Student: The target is a thioredoxin-like fold domain-containing protein from Betaproteobacteria, possibly just one domain of it: MSVLLCGAAQANDSKFDKPLEQALASMKADTPVTLVYFSARDCRWCTYWEQGLFRDSAGQKFMKSVASKQVKMVTVKKQSLSVWHQPDEFPAEVAFVRDARLRDGRITDLKGYPWFSLYVGQTLVADSFEWDKDMLPAIEKVAARKATIK

The starting design is a 78-residue minibinder: QRLTYEQVMFVAFDAMRELGFSESRIQAILAVPPDALDEAGRPLWLQNLPPEEREEVRRGVRELARKHGLELPEGVTI

The two are predicted to dock like this:
Amino acid sequence: MSVLLCGAAQANDSKFDKPLEQALASMKADTPVTLVYFSARDCRWCTYWEQGLFRDSAGQKFMKSVASKQVKMVTVKKQSLSVWHQPDEFPAEVAFVRDARLRDGRITDLKGYPWFSLYVGQTLVADSFEWDKDMLPAIEKVAARKATIK
Amino acid sequence: QRLTYEQVMFVAFDAMRELGFSESRIQAILAVPPDALDEAGRPLWLQNLPPEEREEVRRGVRELARKHGLELPEGVTI
Repeated sequence: MSVLLCGAAQANDSKFDKPLEQALASMKADTPVTLVYFSARDCRWCTYWEQGLFRDSAGQKFMKSVASKQVKMVTVKKQSLSVWHQPDEFPAEVAFVRDARLRDGRITDLKGYPWFSLYVGQTLVADSFEWDKDMLPAIEKVAARKATIK
Repeated sequence: QRLTYEQVMFVAFDAMRELGFSESRIQAILAVPPDALDEAGRPLWLQNLPPEEREEVRRGVRELARKHGLELPEGVTI
């Protein structure tokens, strides 16, 4: 992430570009697309994303969008920002996420909330707390691709 | 309609987003208690902005509150 690219805080906005491109090239009509939404009961910015203040929050706008029809959103909510996520917080449909994160130690390594993870099948293709910058663009690419597959 | 202290933070978030701040930067700026005010009743998070950006953000907050018919909490000024 040298100055040659951009000098932006990175580094690593782009680390998912290749996994995302590979997923777009290989996904099938029945490939599930899962957005895992990591939240906490005392999370101010989770409340903001979910509820907002005005007509529609960012979360409400997403849930009404065409893109959301191609994506299953699954919430993983912990008791408090001050505790770790627990395995029993993962619904069955994302047990593969729980298992991968426990195996890799990632369940305790989220850097901010709300946290979003986008999976095409079981492949992680975006993983960020930056909804506007990172998550929504990736979601829109995957959803647009899925909508065109026969 | 009168905003809660936490809802002032949501208005501030929207104002900074409209000015092009990243979500991570905004969350860092707003990482103070919602009810933390200075002697003039101004939110302390304003001090986490560089001085040259404070007035534009303050104007954005006031304009968003006015546009939506929302009042600041008692004792709070922007």

How does it sit?

Tutor: Every structure and binding outcome here is computed, with nothing measured. On the binder's first helix, F10 and F13 lie against target W45 and Y48, while E6 and R17 form salt bridges with target R44 and D132. On its second helix, Q27 and L30 also meet W45, and E23 and S24 hydrogen-bond to target E130. Binder H68 and L70 cover target F54.

Student: What happens with L3M and L30R?

Tutor: Predicted affinity decreases sharply, and no reliable pose emerges. Binder L3 only grazes target L53, whereas L30 rests against target W45. A charged arginine may suit that ring poorly, though either mutation could be responsible.

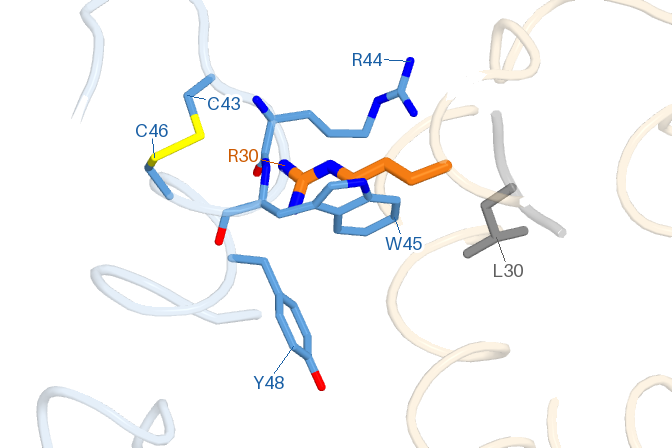
L30R laid onto the earlier pose near target R44, W45 and Y48, with the old side chain gray, the new one orange and target residues blue. In every panel, a dashed line is a polar contact in that particular model; only those that persist from model to model count as bonds in the text.

Student: And Y5E with F13Y?

Tutor: This design scores above the start and becomes the running best. Binder position 5 has no steady target contact either way. Y13 keeps an aromatic ring against target W45 and Y48, now with a hydroxyl. Elsewhere, binder V11 reaches target F54 and Q27 hydrogen-bonds to the backbone of target Y113, while R17 loses a hydrogen bond to target Y48. Neither mutation can take the credit alone.

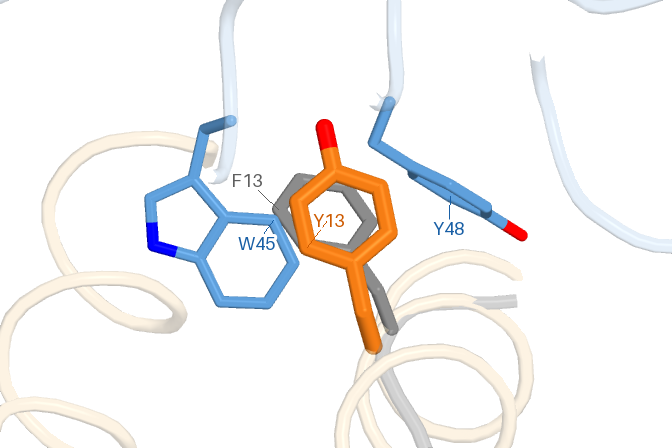
F13Y beside target W45 and Y48.

Student: Keeping those, what about F10E and S24D?

Tutor: The pair is predicted to diminish binding greatly, leaving the placement uncertain. Binder F10 nestles among target R44, W45 and Y48, and S24 meets target F129 and E130. Trading a ring for a charge in an aromatic patch could be costly, as could putting aspartate beside the acidic E130.

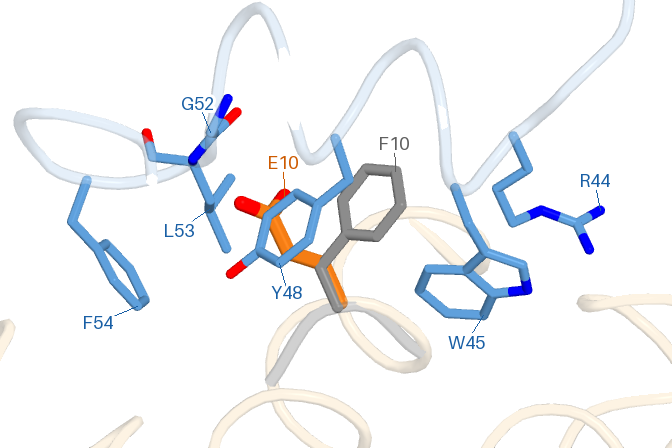
F10E laid onto the earlier pose among target R44, W45, Y48, L53 and F54.

Student: How do Q27N and L30I fare?

Tutor: They score far below the running best, without a dependable pose. Both original residues touch target W45, and Q27 also bonds to target Y113. Asparagine may be too short to reach, and isoleucine's branch near the backbone may fit badly, but their effects can't be separated.

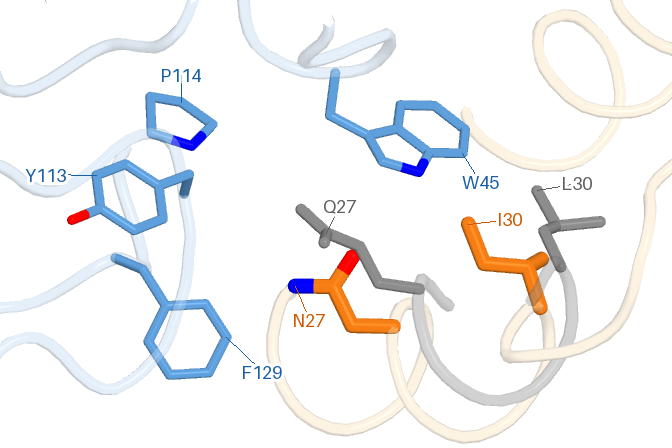
Q27N and L30I near target W45, Y113, P114 and F129.

Student: What does S22H do?

Tutor: Predicted affinity decreases by a wide margin. In a binder loop, S22 just brushes target E130, while H22 leans on target K133. Binder E23 loses target F129, and Q27 loses its bond to target Y113, so the larger ring may nudge the second helix out of position.

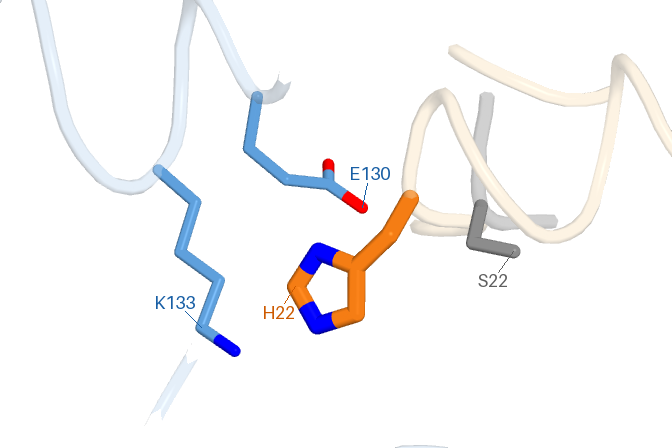
S22H with target E130 and K133.

Student: Next, G20A and L70I?

Tutor: That design scores below the running best. Binder loop position 20 makes no lasting target contact, and I70 touches target F54 just as leucine does. Again the binder's E23 and Q27 lose their contacts with target F129 and Y113, respectively. Replacing glycine might strain the loop before the second helix, though L70I could also contribute.

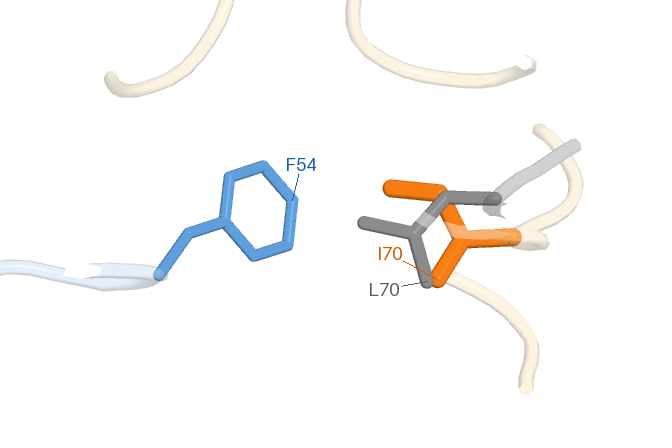
L70I next to target F54.

Student: What about Q7Y?

Tutor: It is predicted to diminish binding severely, and the model settles on no trustworthy arrangement. Q7, on the binder's first helix, lies against target L53. A ring might seem a natural partner for leucine, but perhaps there is too little room.

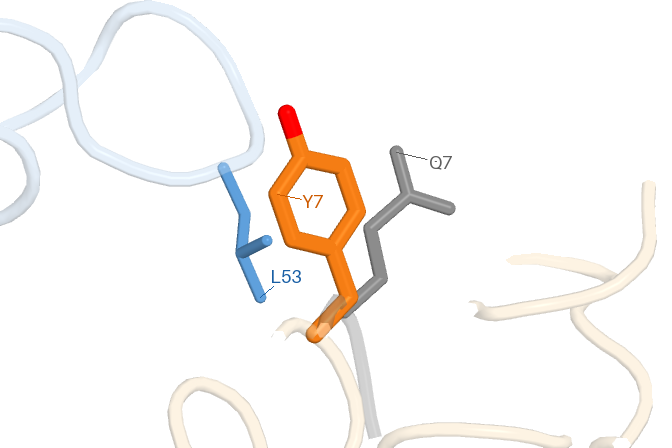
Q7Y beside target L53.

Student: And E6P together with F21L?

Tutor: Predicted affinity decreases. Proline removes binder E6's salt bridge with target R44 and may disturb the first helix. Binder position 21 stays clear of the target, although a smaller side chain could alter the binder's own packing. A new backbone hydrogen bond from binder L30 to R44 apparently doesn't compensate.

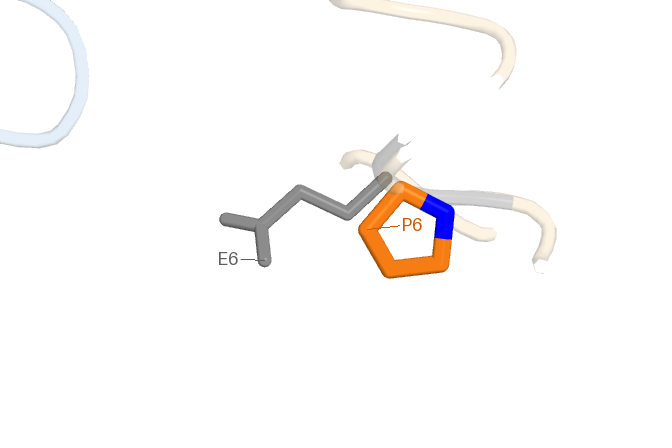
E6P, with the old binder laid onto the new pose and no target residue close enough to draw.

Student: How does L30H do?

Tutor: It scores far below the running best, with no convincing pose. This single mutation isolates the binder leucine that meets target W45. Designs carrying arginine or isoleucine here also fare badly, which suggests that leucine's shape matters along with its hydrophobicity.

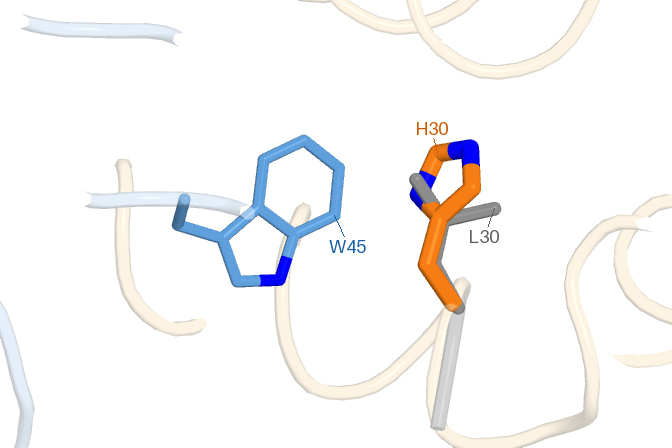
L30H next to target W45.

Student: What comes of M9D?

Tutor: It is predicted to boost binding greatly, and is carried into the running best. Binder M9 by now only skims target R44 and W45, whereas D9 forms a salt bridge with R44, replacing the one from E6. Binder F10 also gains target L53, and D14 gains target F54 and R55. The short acid plausibly seats the whole first helix better.

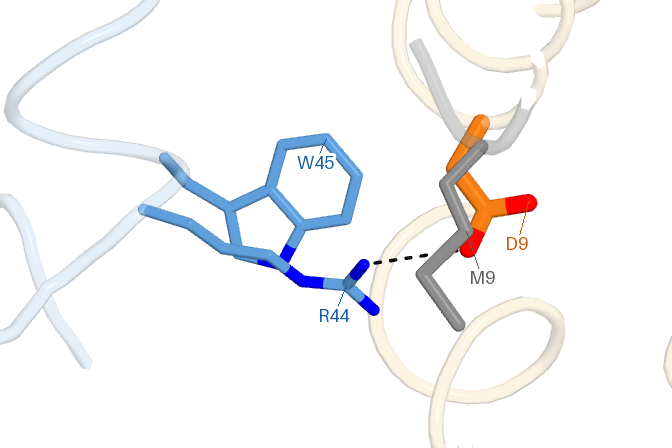
M9D with target R44 and W45.

Student: On top of that, R42N and A65M?

Tutor: Predicted affinity increases, so both join the running best. Neither binder position 42, in a loop, nor 65, in the fourth helix, steadily touches the target before or after. The contacts don't explain this gain.

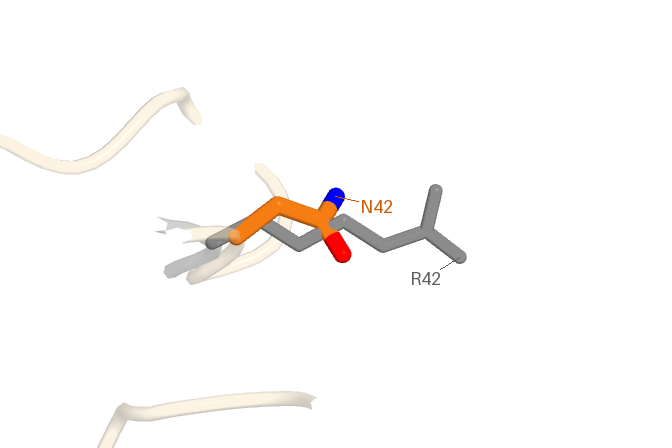
R42N, with no target residue near enough to draw.

Student: What about E23K and Q27Y?

Tutor: Together they are predicted to diminish binding. Binder K23 stays by target F129 and bonds to its backbone, but gives up E23's contacts with target E130, despite the complementary charge. Y27 still touches target W45 and F129 but lacks the hydrogen bond to target Y113. Either loss could matter.

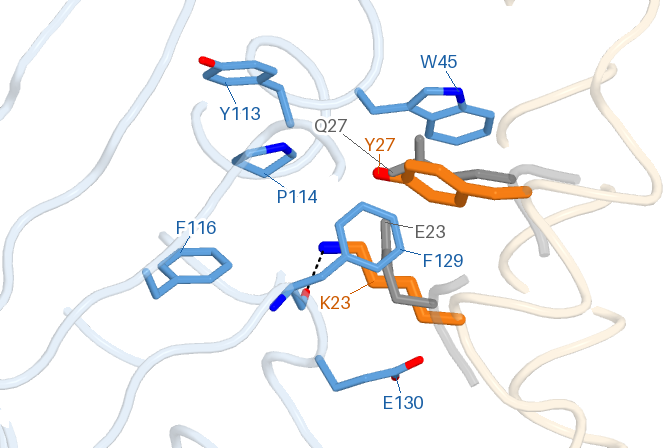
Q27Y and E23K near target W45, Y113, F129 and E130.

Student: And Q27R?

Tutor: Predicted affinity is essentially unchanged, so the running best stays. Binder R27 loses target F129 but keeps target W45 and the bond to Y113's backbone. Considering the asparagine and tyrosine designs too, a long, flexible hydrogen-bond donor seems to fit here.

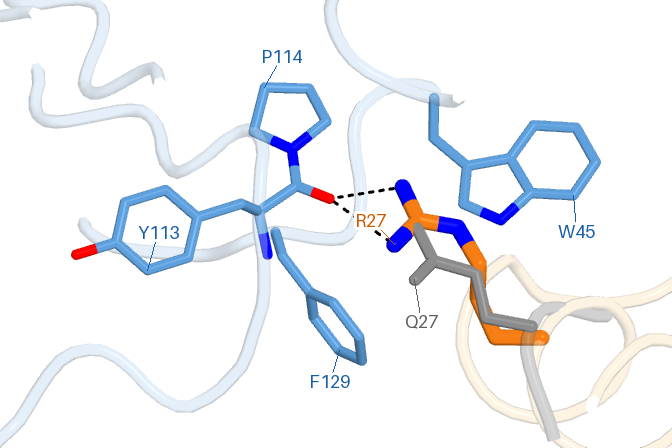
Q27R among target W45, Y113, P114 and F129.

Student: How about L3I with R17K?

Tutor: They score about level with the running best and aren't kept. Binder I3 loses a marginal contact with target L53. K17 preserves the salt bridge to target D132 without arginine's close approach to the like-charged target R55. Binder E23 and S24 lose some contact with target E130, so the effects may offset each other.

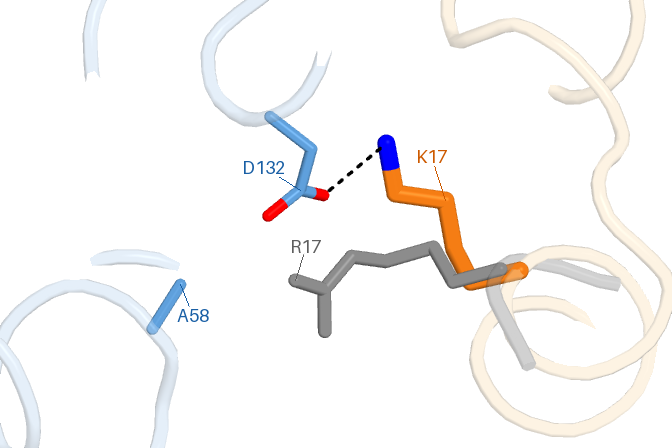
R17K with target A58 and D132.

Student: What does L64Q change?

Tutor: Predicted affinity decreases. L64, on the binder's fourth helix, lightly touches target F54 and R55, while glutamine grazes only R55. Binder D14 also loses F54. A nonpolar side chain may help enclose that ring or steady the binder beside it.

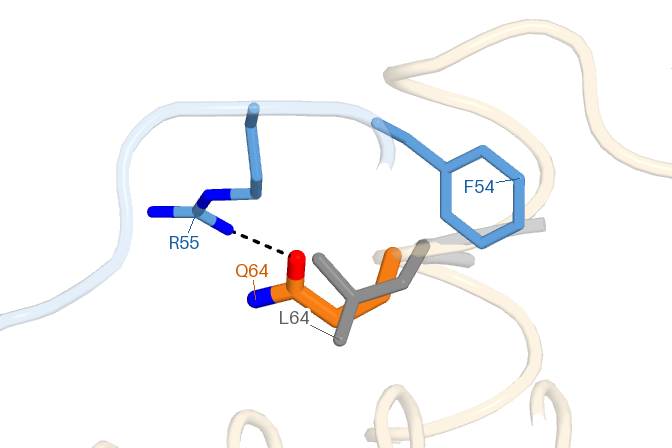
L64Q near target F54 and R55.

Student: And E18R?

Tutor: It scores below the running best. Binder E18 forms a salt bridge with target R55, but R18 makes no steady contact, and binder D14 loses target F54 and R55. Reversing the charge probably turns attraction into repulsion.

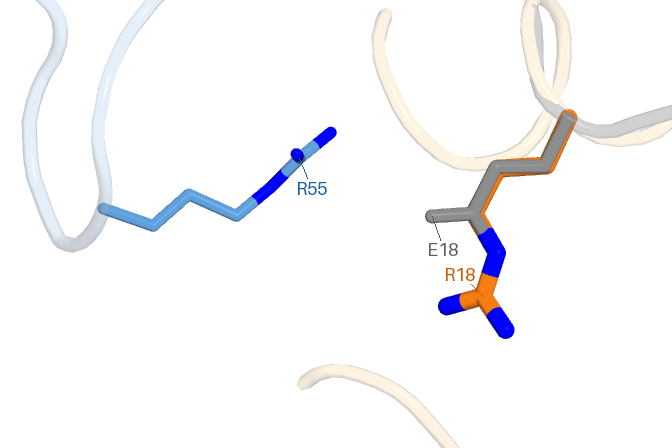
E18R beside target R55.

Student: Which design is best overall?

Tutor: The one carrying Y5E, M9D, F13Y, R42N and A65M, which scores far above the start and has a confidently predicted interface: QRLTEEQVDFVAYDAMRELGFSESRIQAILAVPPDALDEAGNPLWLQNLPPEEREEVRRGVRELMRKHGLELPEGVTI

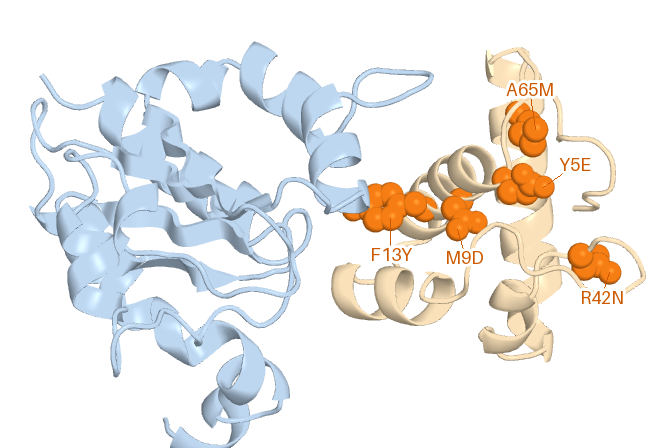
The final complex, with the target pale blue, the binder pale orange and side chains that differ from the start as orange spheres.

Student: So what does this target want from a binder?

Tutor: The predictions favor aromatic rings at binder positions 10 and 13 against target W45 and Y48, with leucine at 30 beside W45. Binder V11, L64, H68 and L70 surround target F54, and a nonpolar residue is preferred at 64.

Around that core, they favor matched charges: aspartate at binder position 9 for target R44, the clearest gain from a single mutation, acids at 14 and 18 for target R55, and arginine or lysine at 17 for target D132. On the second helix, the best design keeps E23 and S24 against target F129 and E130, and a long donor at 27, glutamine or arginine, reaches target Y113's backbone.

They disfavor bulky rings at binder positions 7 and 22, a positive charge at 18 and replacing L30. Less certainly, since these mutations come in pairs, they argue against an acid at 10 or 24, proline at 6 and a shorter side chain at 27.